Engineer: The target is an NHR domain-containing protein from Bilateria, possibly a single domain of it: MPEWDDRLRFHVRCGTLVKLSSNSRSAKRLRAFDEFNNGVVMTNRNLFDDELFEIRIDKLVDKWSGSVEVGVTIHDPGAIPIPSTMTNLRTGTSMMSGRGILANGKGIRREYGNFNLDDLKVGDRIGLIRKRNGDLHYYINGLDQGVAVSNLPPKVWGVVDMYGRTVKVTIVDRDVNEERNLLTRLSNSITLSNENQRKFI

The starting design is a minibinder of 78 residues: DKELIVIGKVFVAIKYFFLTNDVEEAIELIREATKDYLSKEKREKLLEIAKKIIKENPDDFDKIFNYVKNLLKKYAKS

Predicted starting complex, target first:
């Protein structure tokens, strides 16, 4: 009982096409075959230092391009209009998009980490932590991607922008045994990706 | 169906512009997305207008995307 009071949920104020479920821990973008935008969700509270905010991808529409951005913002979702896309929020925001990092809707890094978010599949997880030192780290299926942004403000909300092919995400809690099993599967996947990298580009 | 796939590729091309600040690369992505959907004449006209809208509105994703989307729909009917 005490744990579910402190657990991250999605804030009730969200993108105009979002439906929340599972006690506001799941978010679905409606009209996925008709619309590409308006799937922004933010956490119900600011993140604690060293707190994992992690989502699992639950549903994709494979025939569309792009998928998801994940990041942080200084803007309280209770105090601002929720944008159609986080790209239009031009202050106080850092988002991982594809292979890169946007700050305030503008790219600051074209290449970050080892994954393209647009290539993720149903069941894949995207996590982030604001470290106490102000560093933002992403975790793709539990693998630390390194420092994305440094000197983050102390008070930030987590953000997911579901767009294009991404239809549903769920906030998940880390499971030690699942983490170990997933790292084993990712090790195998990285080996296959290296073979495909010679064919890709 | 085909139209929605092309619109989605245009959406991603515009996202790529915001990540890279490279108008020409974004225009090439839009050209590739539309090459089998629009005639060459309509495609090149759309690309000319898209480039102008991006340069005039470099901080407004919604304005760029909605304008280009509507133009794509208009040219696909003729």
């Amino acid at each position: 009982m005490p744990e579910w009071d402190d657990r991250l949920r999605f804030h009730v104020r969200c993108g105009t096409l979002v439906k929340l479920s599972s006690n506001s821990r799941s978010a679905k973008r409606l009209r996925a075959f008709d619309e590409f935008n308006n799937g922004v969700v933010m956490t119900n509270r600011n993140l604690f230092d060293d707190e994992l905010f992690e989502i699992r991808i639950d549903k994709l529409v494979d025939k569309w391009s792009g998928s998801v951005e994940v990041g942080v913002t200084i803007h309280d979702p209770g105090a601002i209009p929720i944008p159609s896309t986080m790209t239009n929020l031009r202050t106080g925001t850092s988002m991982m998009s594809g292979r890169g990092i946007l700050a305030n809707g503008k790219g600051i890094r074209r290449e970050y980490g080892n994954f393209n978010l647009d290539d993720l599949k149903v069941g894949d997880r995207i996590g982030l932590i604001r470290k106490r030192n102000g560093d933002l780290h992403y975790y793709i299926n539990g693998l630390d991607q390194g420092v994305a942004v440094s000197n983050l403000p102390p008070k930030v909300w987590g953000v997911v922008d579901m767009y294009g092919r991404t239809v549903k995400v769920t906030i998940v809690d880390r499971d030690v045994n699942e983490e170990r099993n997933l790292l084993t599967r990712l090790s195998n996947s990285i080996t296959l990706s290296n073979e495909n990298q010679r064919k890709f580009i | 169906d085909k139209e929605l796939i092309v619109i989605g590729k245009v959406f991603v091309a515009i996202k790529y512009f915001f990540l890279t600040n490279d108008v020409e690369e974004a225009i090439e992505l839009i050209r590739e997305a539309t090459k089998d959907y629009l005639s060459k004449e309509k495609r090149e006209k759309l690309l000319e207008i898209a480039k102008k809208i991006i340069k005039e509105n470099p901080d407004d994703f919604d304005k760029i995307f909605n304008y280009v989307k509507n133009l794509l729909k208009k040219y696909a009917k003729s």

How does it sit on the target?

Analyst: All the structures and binding outcomes here are computed predictions, with nothing measured. The binder's first helix makes most of the contact. Its I7 and F11 lie against target F36, its L19 meets target G100 and L102, and its K15 forms salt bridges with target E69 and D161. Binder E25 in the second helix pairs with target R110, loop residue D59 pairs with target R90 and K106, and F61 and D62 in the fourth helix reach target N88.

Engineer: What does G8→S do in the binder's first helix?

Analyst: The modelled interface is about as good as before, so the starting design remains the reference. Glycine only grazes target F36 and S65. Serine rests against target F36 and W64 and hydrogen-bonds to the backbone of S65, but binder D59 loses its salt bridge to target K106, which may offset that gain.

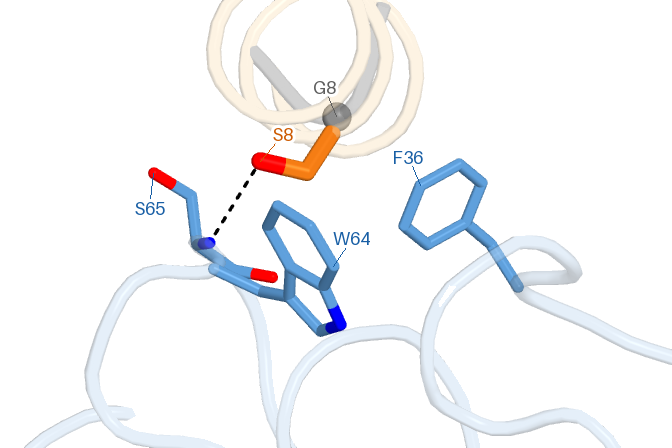
Binder change G8→S, with the old residue in gray, the new one in orange, and target F36, W64 and S65 in blue. These views use one predicted model apiece and draw its polar contacts as dashes; the text goes by what most predictions agree on, which may be fewer bonds.

Engineer: What about L4→Y with L19→I, both in the first helix?

Analyst: The calculation disfavors this design. Binder L4 skims target F33, F36 and W64, while tyrosine lies against F33, K63 and W64 and hydrogen-bonds to K63. At binder position 19, isoleucine keeps target L102 but trades G100 for S97. Neither change can be blamed separately.

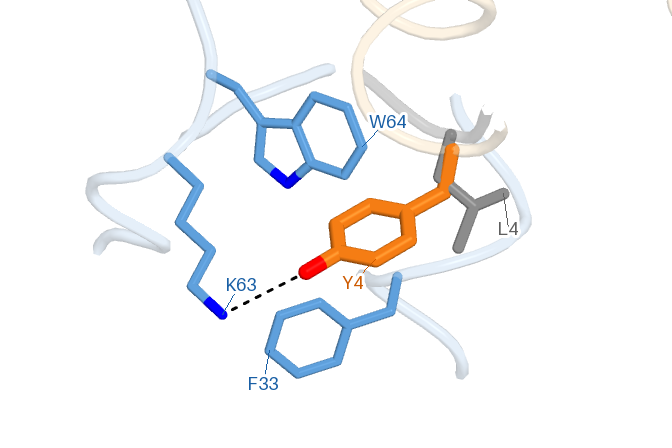
Binder change L4→Y beside target F33, K63 and W64.

Engineer: And D59→Y in the loop, with D62→L in the fourth helix?

Analyst: The modelled interface deteriorates. Tyrosine still touches target R90 and K106 but cannot form aspartate's salt bridges with them. Leucine replaces hydrogen bonds to target S84 and N88 with packing against T85 and N88 and a backbone hydrogen bond. Binder K15 also loses its bridge to target D161, so lost charge pairing may outweigh the added packing.

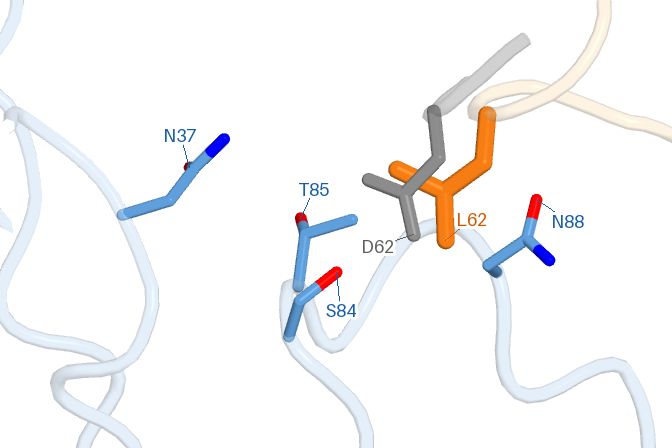
Binder change D62→L among target N37, S84, T85 and N88.

Engineer: Suppose G8→S is combined with T20→V in the first helix?

Analyst: The modelled interface improves, and this design becomes the reference, carrying both changes. Serine again adds packing against target F36 and W64 and a hydrogen bond to the S65 backbone. Valine lies against target R110 as threonine does, and its methyl in place of a hydroxyl may better suit arginine's hydrocarbon stem. Since G8→S alone is neutral, valine seems to matter, either by itself or together with serine.

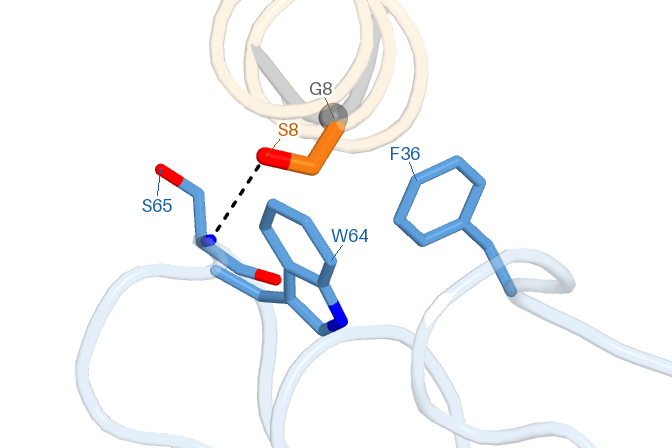
Binder change G8→S next to target F36, W64 and S65.

Engineer: How does K15→M fare, in the same helix?

Analyst: By the model, it is far less likely to bind. Lysine bridges to target E69 and D161, hydrogen-bonds to T85 and T87, and lies against Y163. Methionine holds no stable contact, and the binder sits differently. This polar site probably needs lysine's charged tip.

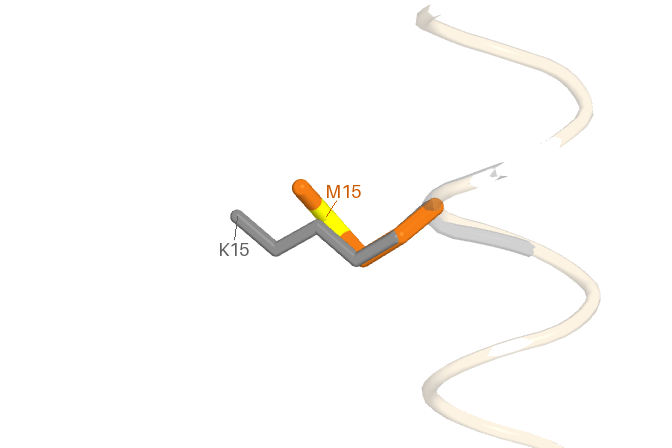
Binder change K15→M, with the old binder laid onto the new pose and no target residue near enough to draw.

Engineer: What happens with D60→F in the loop?

Analyst: The modelled interface deteriorates sharply. Aspartate only brushes target N88, and phenylalanine finds no lasting partner, so the local contacts do not explain it. The effect may be indirect: binder L4, I5 and K15 lose contacts with target F36, W64 and D161, respectively.

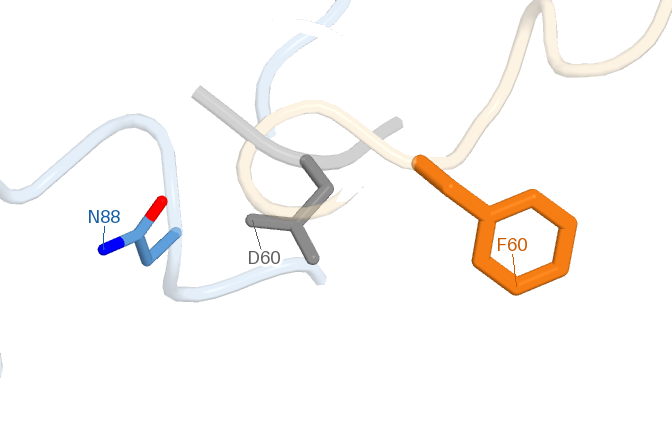
Binder change D60→F near target N88.

Engineer: And E25→K in the second helix?

Analyst: That design is less likely to bind, by the model. Glutamate forms a salt bridge with target R110, whereas lysine makes no persistent contact. Reversing the charge removes an attraction and may add repulsion.

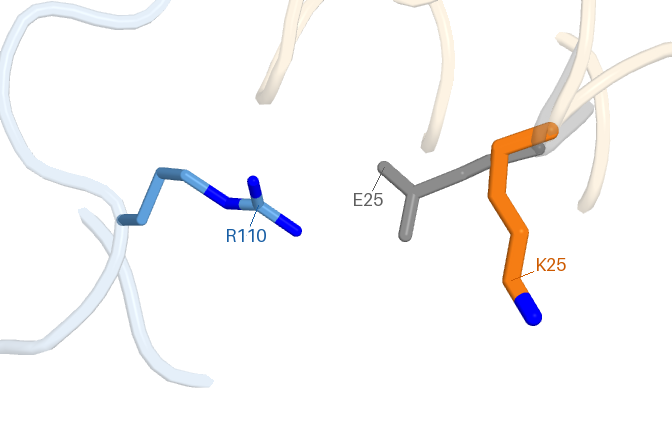
Binder change E25→K beside target R110.

Engineer: What does K15→F do?

Analyst: It is strongly disfavored by the calculation. The model cannot place the binder reliably, so there are no new contacts to describe. An aromatic ring cannot supply lysine's salt bridges and hydrogen bonds, which is a plausible cause.

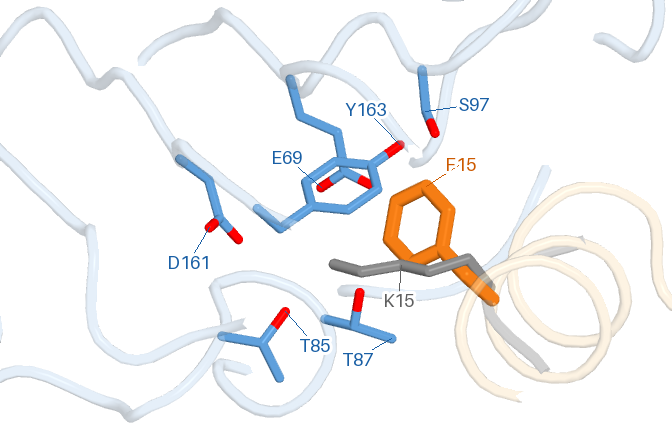
Binder change K15→F, laid onto the earlier pose, with target E69, T85, T87, S97, D161 and Y163.

Engineer: How about V12→S in the first helix?

Analyst: The calculation favors it, and it joins S8 and V20 in the reference. Valine simply rests against target S65. Serine hydrogen-bonds to target S65 and Y163, with a backbone hydrogen bond to Y163 as well. A small polar side chain appears to suit these hydroxyl-bearing neighbours. Packing also shifts along the helix: binder K9 gains target S65 and binder F11 gains target T85, while binder L4 loses target F36.

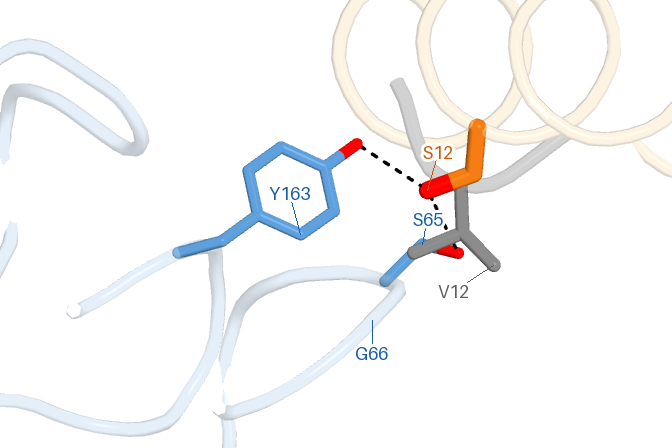
Binder change V12→S with target S65, G66 and Y163.

Engineer: And F18→Y, farther along that helix?

Analyst: The calculation has no clear preference, so the reference keeps phenylalanine. Both residues hydrogen-bond to target G107, backbone to backbone. Tyrosine adds contact with target K106, without evident benefit.

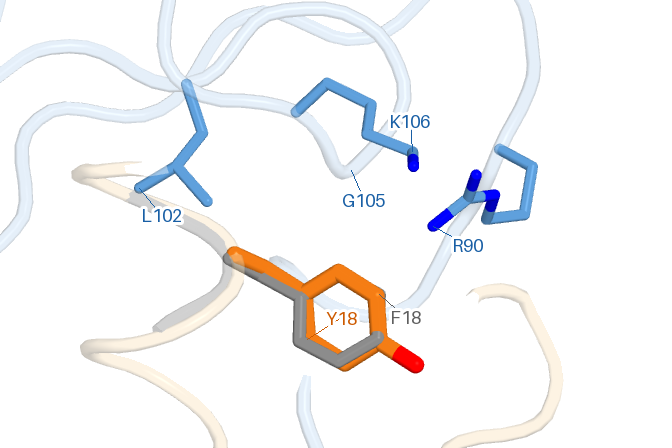
Binder change F18→Y near target R90, L102, G105 and K106.

Engineer: What comes of K9→R in the first helix?

Analyst: The modelled interface holds about level, and the reference stays. Arginine lies against target S65 just as lysine does, so either long, positive side chain seems acceptable.

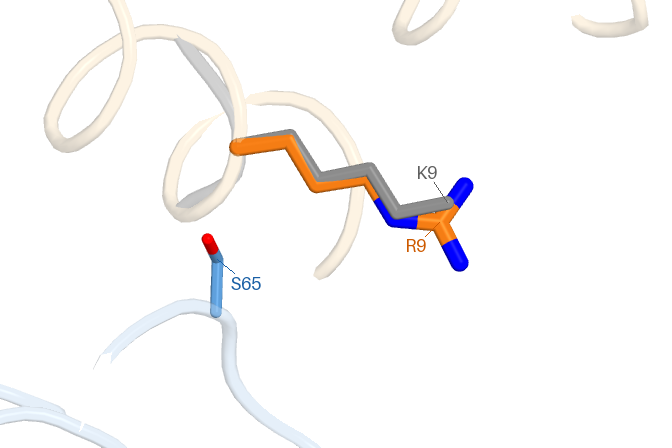
Binder change K9→R beside target S65.

Engineer: What about F11→W nearby?

Analyst: The modelled interface deteriorates. Both rings touch target F36, N37, T85 and Y163. Although binder D1 gains a salt bridge to target K63, binder S8 and K15 lose their hydrogen bonds to target S65 and T85, respectively. The larger ring may nudge the helix out of position.

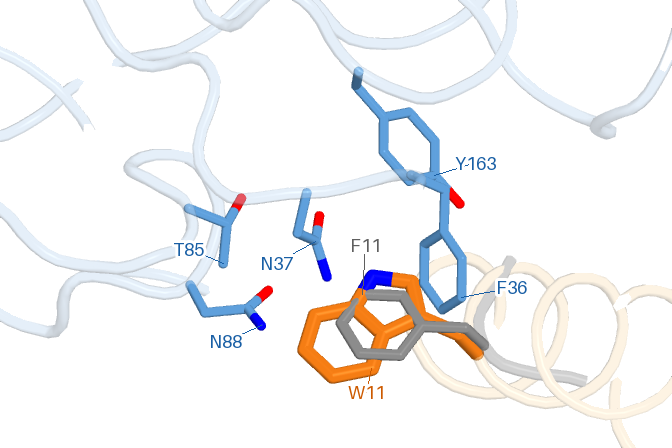
Binder change F11→W among target F36, N37, T85, N88 and Y163.

Engineer: How does S12→A do alongside A26→V in the second helix?

Analyst: The pair is disfavored by the calculation. Alanine touches target S65 but gives up serine's hydrogen bonds to S65 and Y163. Binder position 26 has no stable target contact before or after. The missing hydroxyl is a likely contributor, though valine could also affect the binder's fold.

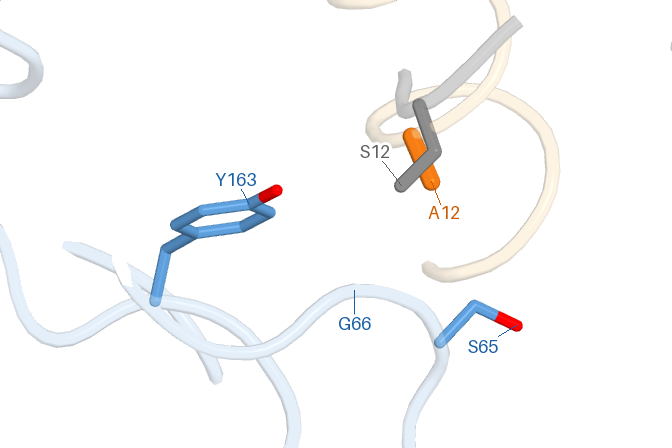
Binder change S12→A beside target S65, G66 and Y163.

Engineer: And L4→M with F18→L?

Analyst: By the model, binding becomes less likely. Methionine keeps leucine's contact with target W64 and adds F36, while binder position 18 retains its backbone bond to target G107. These contacts do not account for the decline.

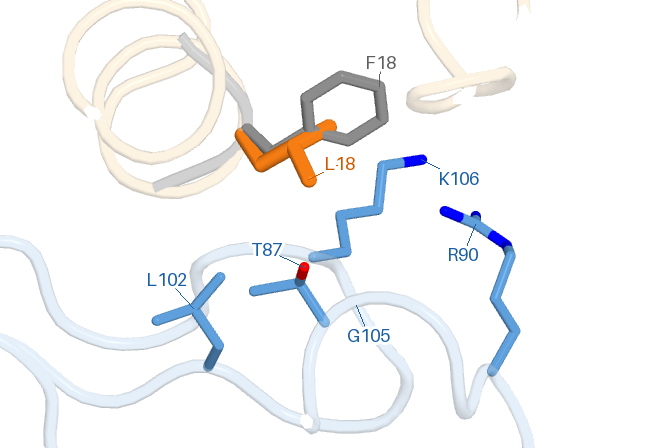
Binder change F18→L with target T87, R90, L102, G105 and K106.

Engineer: What if F11→L comes with F18→A?

Analyst: The modelled interface deteriorates greatly. Leucine keeps target F36 and Y163 but no longer reaches N37 and T85. Alanine preserves the backbone bond to target G107, while binder F61 loses target N88. Shrinking both aromatic residues may loosen the fit, though their shares cannot be separated.

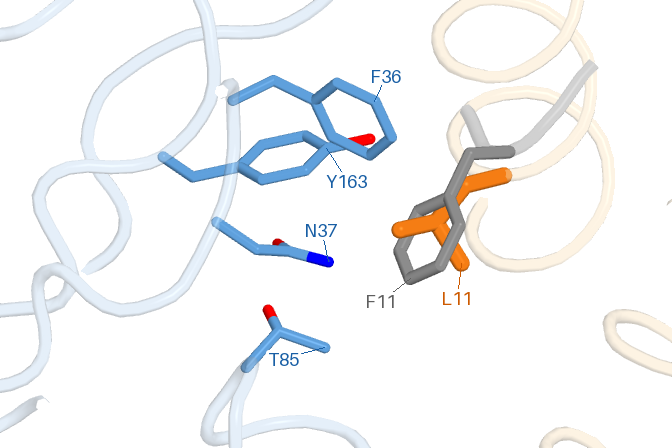
Binder change F11→L among target F36, N37, T85 and Y163.

Engineer: What about S12→A with K40→E in the third helix?

Analyst: The calculation strongly disfavors this design. Alanine again loses the hydrogen bonds to target S65 and Y163, keeping only packing against S65. Neither residue at binder position 40 holds a target contact. Both designs with A12 decline even though binder K15 regains a bridge to target D161, which suggests serine matters, but the contacts leave this steeper fall unexplained.

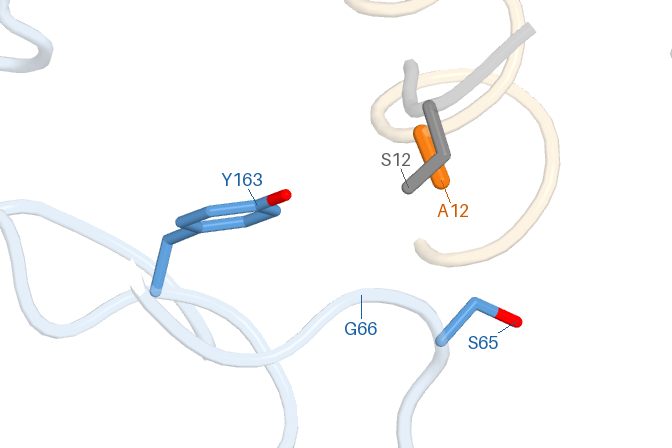
Binder change S12→A near target S65, G66 and Y163.

Engineer: How does K15→V fare?

Analyst: It is much less likely to bind, by the model. In the reference, lysine pairs with target E69 and hydrogen-bonds to T85 and T87. Valine scarcely reaches target E69, T87 and S97, and binder S8 loses its bond to target S65. Valine seems to lack both the length and the charge for this site.

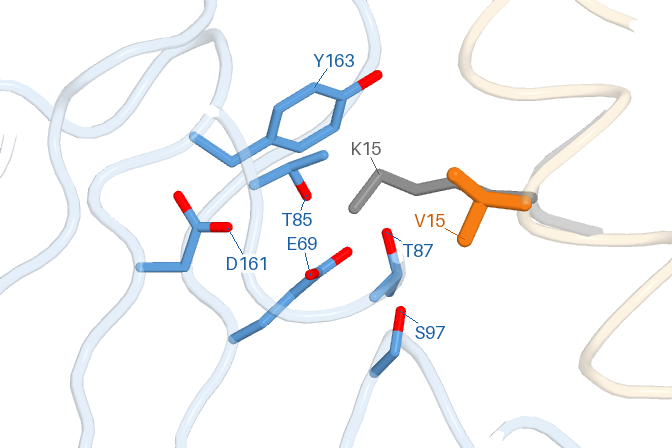
Binder change K15→V with target E69, T85, T87, S97, D161 and Y163.

Engineer: Which design comes out best overall?

Analyst: The one carrying G8→S, V12→S and T20→V. By the model, it is far more likely to bind than the starting design, and its interface is predicted with confidence.

Its sequence is: DKELIVISKVFSAIKYFFLVNDVEEAIELIREATKDYLSKEKREKLLEIAKKIIKENPDDFDKIFNYVKNLLKKYAKS

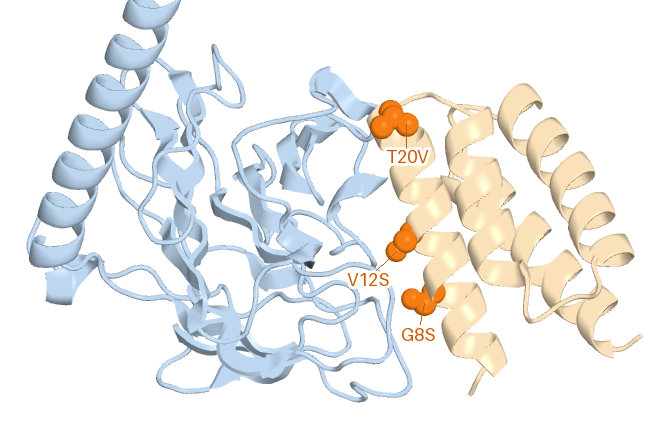
The final complex, with the target in pale blue, the binder in pale orange, and the changed side chains S8, S12 and V20 as orange spheres.

Engineer: So what does this target want from a binder?

Analyst: The predictions favor a helix anchored by lysine at binder position 15, reaching target E69, T85 and T87. They favor phenylalanine at position 11 against target F36 and Y163, and serine at position 12 to hydrogen-bond with target S65 and Y163. Serine at position 8, by target W64 and S65, is favored in combination with valine at position 20, against target R110. Glutamate at position 25 suits that same arginine. Binder position 9 tolerates arginine, and position 18 tolerates tyrosine.

The predictions disfavor hydrophobic replacements for binder K15, tryptophan at 11, lysine at 25 and phenylalanine at 60. Less certainly, because the changes come in pairs, they also argue against removing the hydroxyl at 12, shrinking the rings at 11 and 18, or replacing the aspartates at 59 and 62. Extra packing is not reliably favored, especially where salt bridges or hydrogen bonds are lost with it.